Side-chain edits to a minibinder against a DUF4382 domain-containing protein

The target is a DUF4382 domain-containing protein from Bacteroidota, and the sequence used here may represent a single domain of it.

Target sequence: MRISNLFGLFVALLLVTGCDDNTEACDEGNKAVITIFNNSLCTPDVSVDGDEIASDMGILSLETVEVDAGNIDVEFDLAFISLCTAFDTSVTVACGDSVYIEFDGL

The site is largely hydrophobic. Target strands supply F37, L60, L62 and Y100, loops supply the stretch from N39 to T43 along with I59 and L83, and the mostly helical N-terminal segment also contributes. The binder is a 74-residue miniprotein with three helices.

Starting design: SLFMYFATKDFIKRFKREVRAKLKSASGETAETLRYILEELDKLQKELEEVESEEELEEVKQNVIALAEMFKAQ

All structures and outcomes described here are computed predictions, and none comes from a laboratory measurement. In the starting design, binder helix 1 lies against the target strands and the loop around target L41, while helix 3 meets target L41, I59, L60 and L83. Each step applies one or two edits to the best design so far and is compared with that design. Edited positions always belong to the binder.

Step 1 makes the edit E32D in helix 2, where the glutamate has no stable contact with the target. The predicted effect is neutral, and the edit is not kept. The aspartate is also out of contact, so shortening this side chain while keeping its charge probably leaves the interface undisturbed.

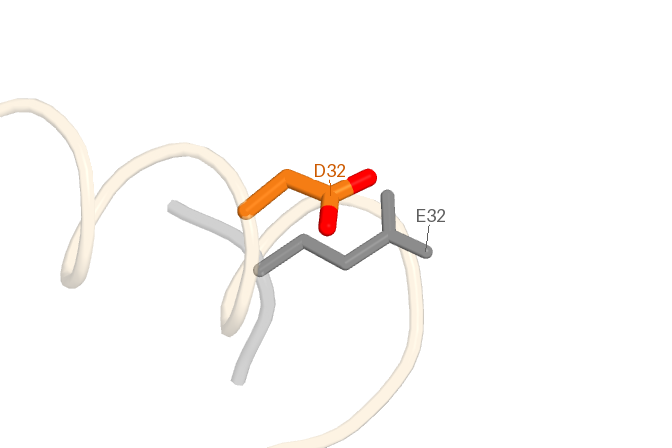
Binder edit E32D, with the old side chain in gray and the new one in orange; target residues are blue in close-ups, but none is near enough to appear here. Each close-up shows one of several predicted models, with close polar atoms joined by dashes; the text counts only contacts that most of the models share.

Step 2 combines F15H in helix 1 with E52I in a loop. F15 rests against target L41, whereas E52 has no consistent partner. The variant is predicted to bind far worse and is set aside. It cannot be placed reliably on the target, so its contacts are unknown. A polar histidine may be a poor partner for leucine, although the loop edit could also be responsible.

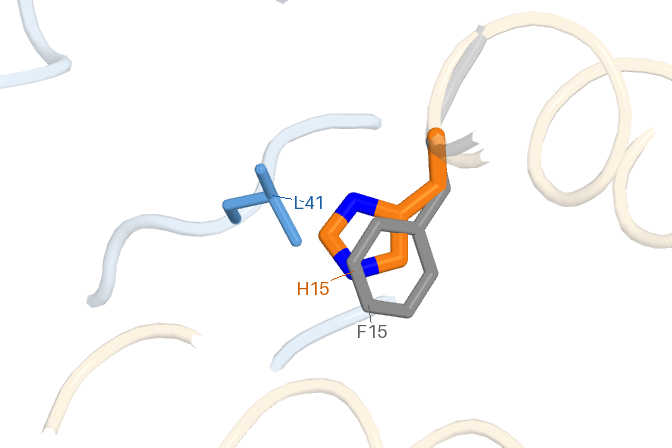
Binder edit F15H beside target L41, with the variant superimposed on the earlier design's pose.

Step 3 pairs F3L with E52R. F3, near the start of helix 1, sits among target F37, L62 and Y100, while E52 makes no lasting contact. The predicted effect is strongly negative, and the starting design stays in place. Again, no trustworthy binding arrangement emerges. Leucine may fail to replace a flat ring in this aromatic patch, but its effect cannot be separated from the charge reversal at position 52.

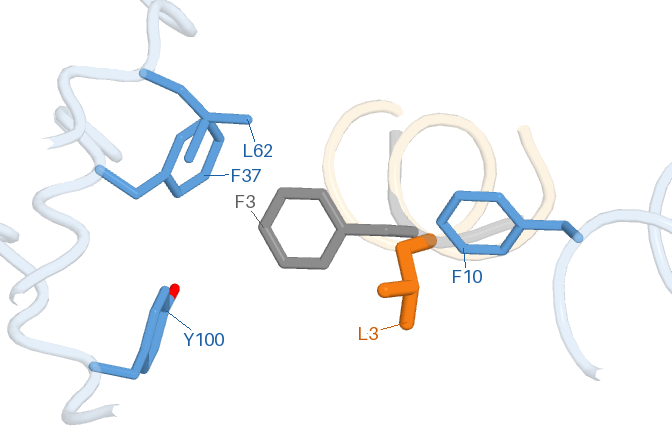
Binder edit F3L with target F10, F37, L62 and Y100, the variant overlaid on the earlier design's pose.

Step 4 introduces S25T at a helix 1 position that does not engage the target. Predicted binding is about the same, so serine is retained. The threonine also stays clear of the target. Elsewhere, binder M4 gains a contact with target L62, which seems to make little difference.

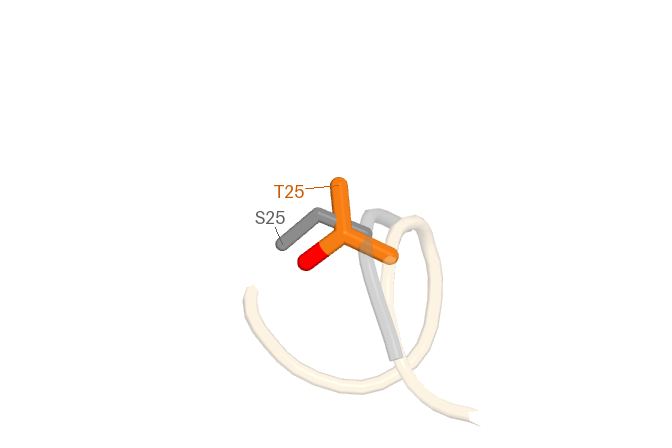
Binder edit S25T, with no target residue near enough to be shown.

Step 5 makes Y5W in helix 1 and K72Y in helix 3. Y5 has no stable target contact, while K72 lies against target L41 and forms a hydrogen bond to its backbone. This variant is predicted to bind worse and is dropped. W5 finds no partner, and Y72 only grazes target L41 and C42, without the hydrogen bond. Losing a flexible donor that can reach the target backbone is a plausible cause, though Y5W may contribute.

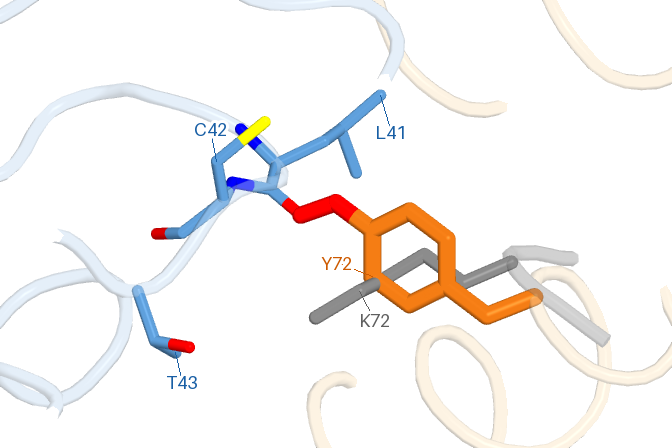
Binder edit K72Y with target L41, C42 and T43.

In step 6, the sole edit is F11Y. This helix 1 phenylalanine lies in the middle of the interface, touching target N39, S40, L41, I59 and L60. The predicted effect is negative, and phenylalanine stays. The tyrosine loses the contact with L41 but holds the others, and binder E18 now touches target L106. Since the only chemical difference is a hydroxyl group, the space between these target loops probably suits a plain nonpolar ring better than a longer one with a polar tip.

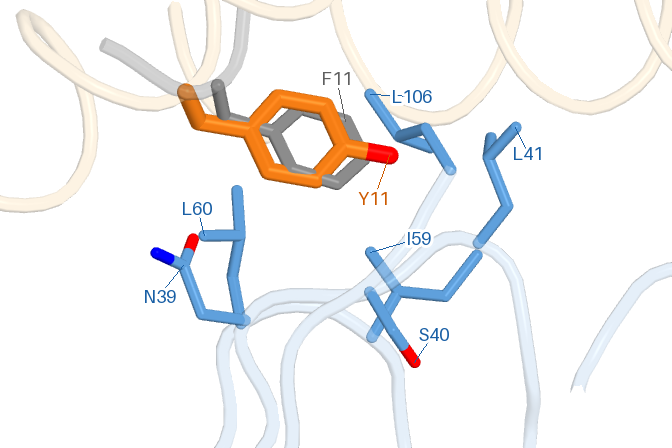
Binder edit F11Y with target N39, S40, L41, I59, L60 and L106.

Step 7 replaces two lysines through K46R and K72R. K46, in helix 2, is out of contact, and K72 both touches target L41 and hydrogen bonds to its backbone. The variant is predicted to bind better and becomes the best design so far, carrying both edits forward. R46 remains out of contact. R72 keeps the hydrogen bond but no longer lies against L41, which binder E18 now touches. The guanidinium group may offer better geometry for bonding to the backbone, but the gain cannot be assigned to either edit alone.

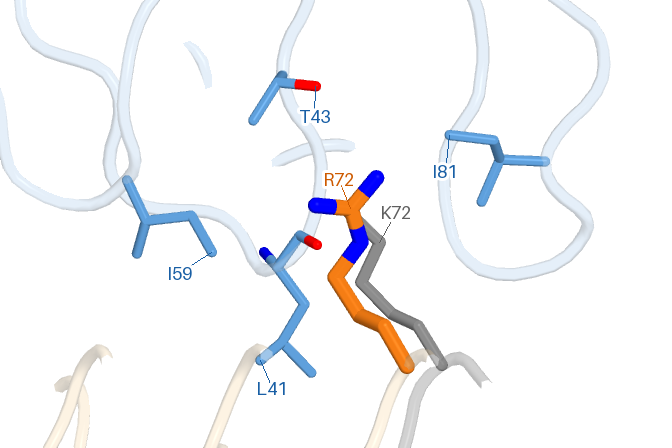
Binder edit K72R with target L41, T43, I59 and I81.

Step 8 applies F15L and R72K. Both old residues meet target L41, F15 through nonpolar contact and R72 through the backbone hydrogen bond. A large negative effect is predicted, and neither edit is kept. L15 only brushes target L41 and L106, and K72 touches L41 without the hydrogen bond. Binder F3 also loses target L62 and Y100, and binder F11 loses target N39. Weakening both holds on L41 may therefore shift helix 1 as a whole.

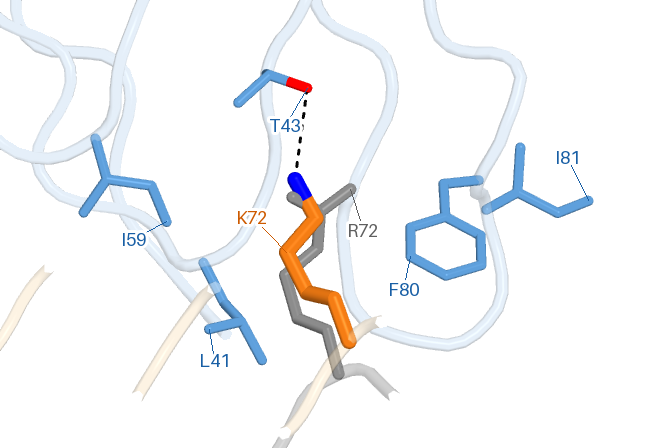
Binder edit R72K with target L41, T43, I59, F80 and I81.

Step 9 couples R72K with Q62E, both in helix 3. Q62 has no regular target partner, and R72 donates its hydrogen bond to the target L41 backbone. The variant is predicted to bind worse, leaving the step 7 design in place. E62 makes no contact and K72 preserves the hydrogen bond, so the contacts do not explain the decline. It could reflect a preference for arginine or a cost of the added negative charge.

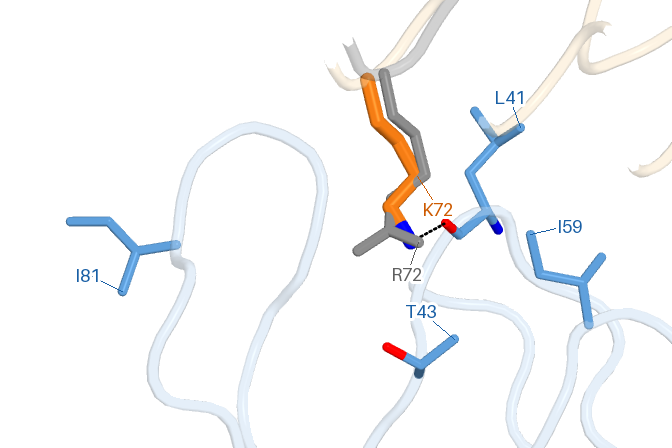
Binder edit R72K with target L41, T43, I59 and I81.

Step 10 brings together A7Y in helix 1 and E49N in helix 2. The small A7 side chain sits against target F37, and E49 has no stable contact. The predicted effect is strongly negative, and the pair is discarded. Y7 still touches F37 and adds a hydrogen bond to target Y100, but binder F3 loses both of those residues. The bulky tyrosine likely crowds F3 out of its patch, although E49N is not tested separately. A new hydrogen bond need not help when it comes at the expense of a neighbor's contacts.

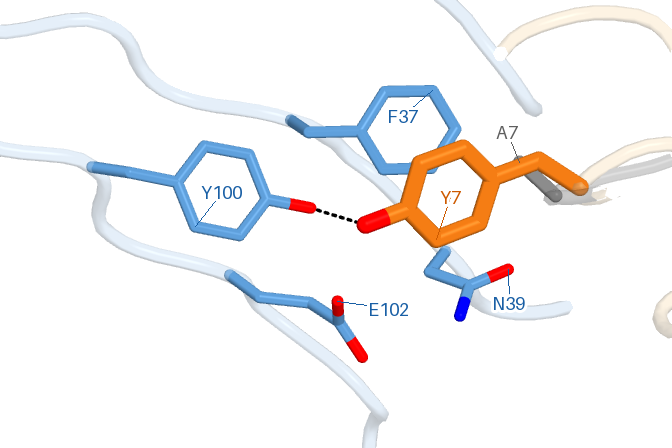
Binder edit A7Y with target F37, N39, Y100 and E102.

Step 11 consists of K24A, at a helix 1 position with no persistent target contact. The design is predicted to bind better, and K24A joins K46R and K72R in the best design so far. The alanine does not reach the target either, so the contacts offer no explanation. Alanine favors helices and the edit removes a positive charge, either of which might act indirectly.

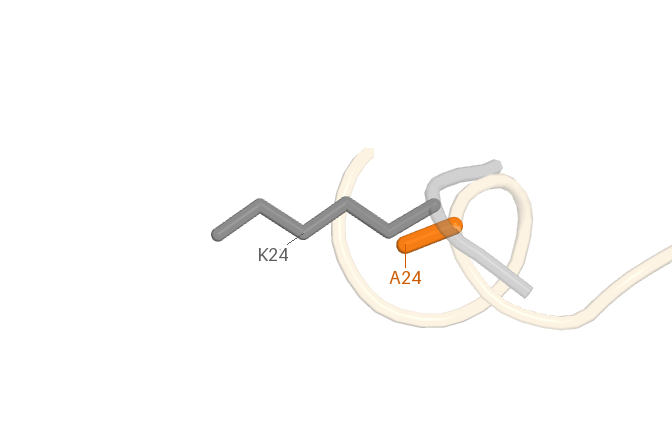
Binder edit K24A, with no target residue within drawing distance.

Step 12 changes two aromatic residues with F15Y and F71W. F15 touches target L41, and F71, in helix 3, touches target L41 and L83. The result is predicted to bind much worse and is not carried forward. Both new rings still meet L41, but W71 loses L83 and binder E18 loses L41. Binder R14 gains a hydrogen bond to the backbone of target D104. The larger, more polar rings may fit poorly around L41, though their individual shares are unknown.

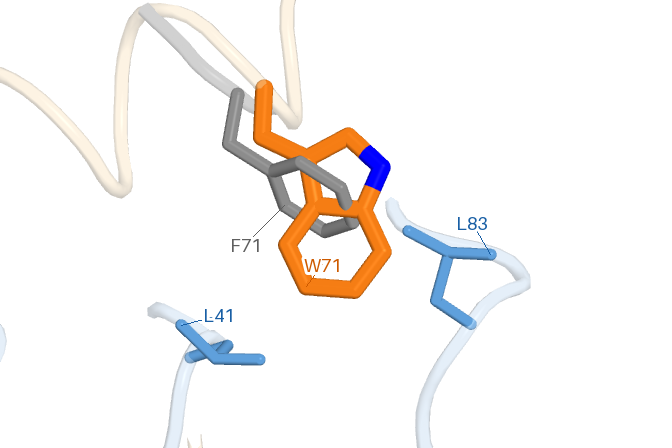
Binder edit F71W with target L41 and L83.

Step 13 makes K13P in helix 1 and I65V in helix 3. K13 has no stable target contact, while I65 leans on target I59. The predicted effect is positive, and both edits enter the best design so far. P13 stays out of contact, and V65 touches target L60 as well as I59. The shorter side chain may let helix 3 settle closer to the target. Proline usually bends or destabilizes a helix, and whether it helps here or is merely tolerated is unresolved.

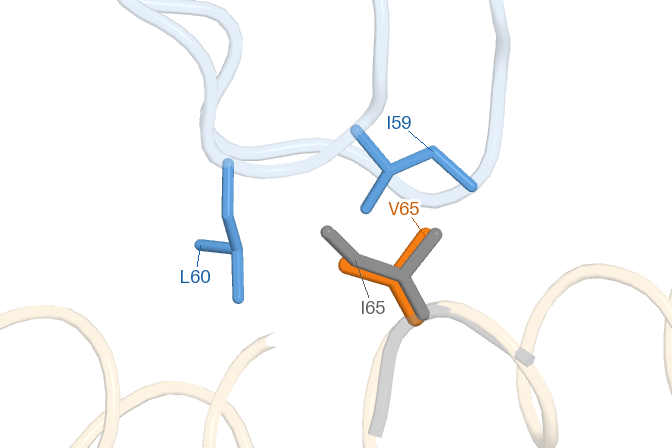
Binder edit I65V with target I59 and L60, the old binder superimposed on the new pose.

Step 14 introduces F3K and R14N in helix 1. F3 occupies the patch formed by target F37, L62 and Y100, and R14 hydrogen bonds to both the backbone and the side chain of target N39. The variant is predicted to bind far worse and is rejected. K3 retains only Y100, N14 has no lasting contact, and binder M4 loses target L62. Lysine is probably ill suited to the hydrophobic patch, and asparagine is probably too short to reach N39. Either change could account for much of the loss.

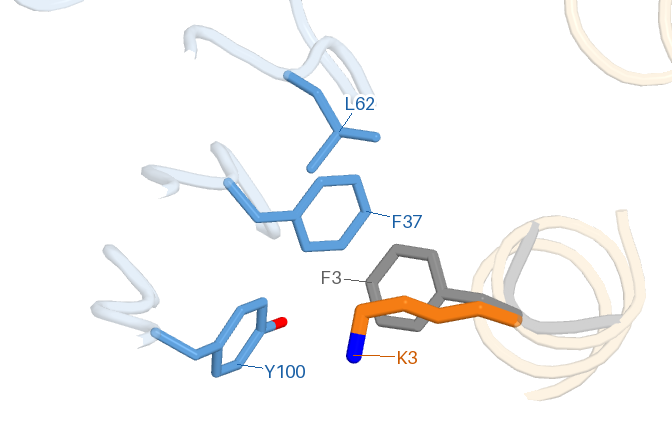
Binder edit F3K with target F37, L62 and Y100.

Step 15 combines F3L with F11K. Beforehand, F3 contacts target F37, L62 and Y100, and F11 contacts target N39, S40, L41, I59 and L60. The predicted effect is large and negative, so both phenylalanines remain. L3 keeps F37 and Y100 but loses L62. K11 leaves L41, I59 and L60, and instead touches target N39, S40 and L106, hydrogen bonds to the N39 and G105 backbones, and forms a salt bridge with target D104. Binder R14 likewise trades N39 for D104 and G105, and binder M4 moves from target L62 to L60. The new polar interactions apparently fail to repay the lost hydrophobic burial, perhaps because they compete with water.

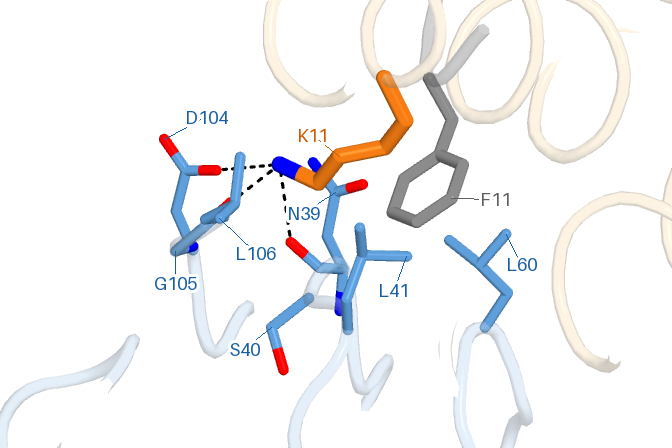
Binder edit F11K with target N39, S40, L41, L60, D104, G105 and L106.

Step 16 reverses a charge with E18K, at a helix 1 position that touches target L41. Predicted binding is essentially unchanged, and the glutamate is kept. The lysine also touches L41, suggesting that this contact uses the aliphatic part of the side chain and depends little on the charge at its end.

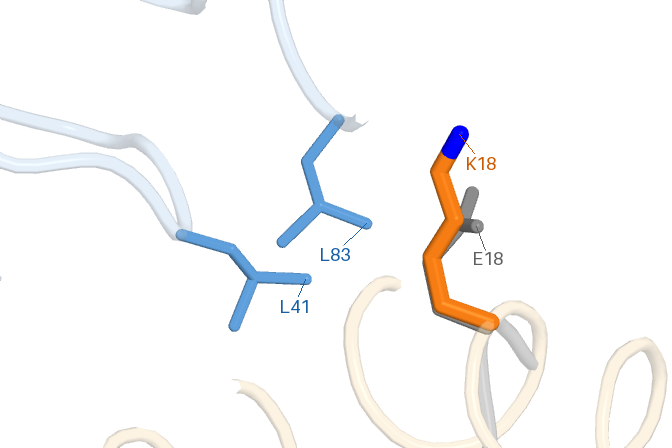
Binder edit E18K with target L41 and L83.

Step 17 pairs F3E with F15Y. F3 lies against target F37, L62 and Y100, and F15 against target L41. This design is predicted to bind much worse and is set aside. E3 has no stable contact with the target, whereas Y15 still meets L41. The contacts point to the cost of putting a carboxylate at a hydrophobic patch, but F15Y, also present in step 12, may add to the loss.

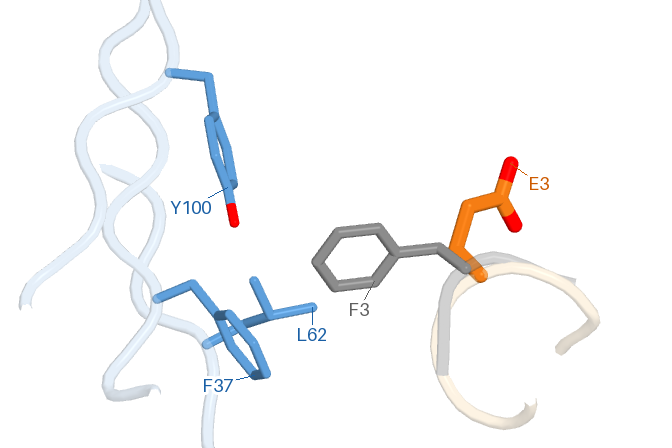
Binder edit F3E with target F37, L62 and Y100.

Step 18 returns two helix 3 positions to their starting residues with V65I and R72K. V65 touches target I59 and L60, and R72 hydrogen bonds to the target L41 backbone. A strongly negative effect is predicted, and valine and arginine stay. I65 reaches only I59, while K72 keeps the hydrogen bond and also rests on L41. The direction agrees with steps 7 and 13, although the lost L60 contact seems too small a change to explain the size of the drop.

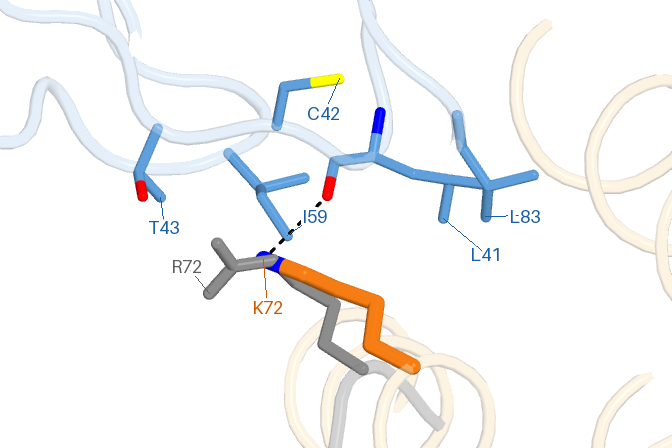
Binder edit R72K with target L41, C42, T43, I59 and L83.

Step 19 makes E49V in helix 2 and V64M in helix 3. Both old residues have only glancing contacts, E49 with target M1 and V64 with target L60. The variant is predicted to bind far worse and is not adopted. V49 is out of contact, and M64 lies more fully against L60, which binder V65 loses. Methionine may displace its neighbor, and valine may be less favorable than glutamate in helix 2, but these possibilities are not separated.

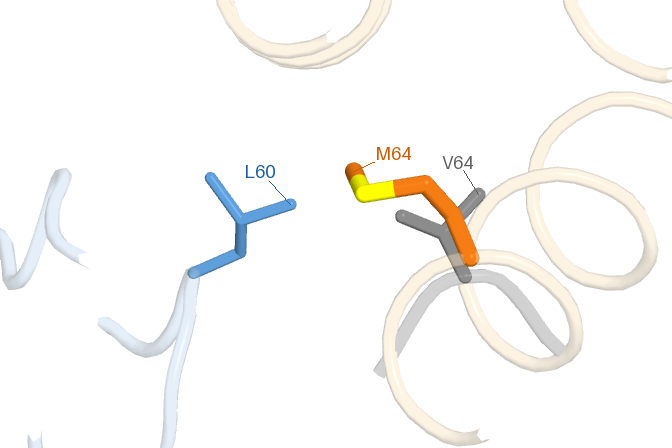
Binder edit V64M with target L60.

The best design overall is the one from step 13, which carries K13P, K24A, K46R, I65V and K72R. It is predicted to bind far better than the starting design, and its interface is modelled with confidence.

Final design: SLFMYFATKDFIPRFKREVRAKLASASGETAETLRYILEELDKLQRELEEVESEEELEEVKQNVVALAEMFRAQ

Alongside its contacts with the strands and loops, this design engages the target's N-terminal segment. Binder S1 touches target F10, binder L2 touches target I3 and F7, binder Y5 touches target L6, and binder F6 touches target I3. Binder E52 forms a salt bridge with target R2. These contacts are absent from the starting model and cannot be traced to a particular edit.

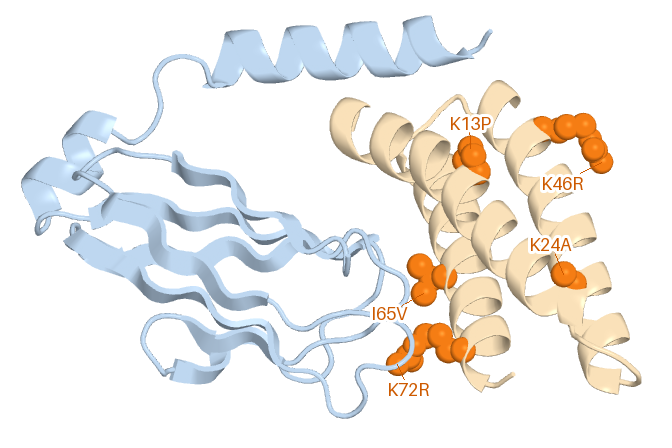
The whole final complex, with the target in pale blue, the binder in pale orange and the side chains that differ from the start as orange spheres.

Taken together, the predictions favor a binder that presents nonpolar aromatic rings to this target. Binder F3 covers target F37, L62 and Y100, binder F11 sits between target N39 to L41 on one side and I59 and L60 on the other, and binder F15 and F71 meet target L41, with F71 also reaching L83. The preference for phenylalanine is isolated only at position 11 and is inferred from paired edits at the others. Beside these rings, the predictions favor compact side chains, namely alanine at binder position 7 and valine at 64 and 65. Long hydrogen bond donors complete the interface, with binder R14 reaching target N39, the unvaried binder K61 reaching the target L60 backbone, and binder R72 reaching the target L41 backbone. Arginine is consistently favored over lysine at 72, though always in comparisons that include a second edit.

The predictions disfavor designs that put charged, polar or smaller side chains in place of the interface phenylalanines, enlarge those rings, or add bulk that gains one contact while costing a neighbor its own. They are indifferent to charge reversal at binder position 18 and to conservative edits at 25 and 32, while the predicted gain from alanine at 24 shows that a position away from the interface can still matter.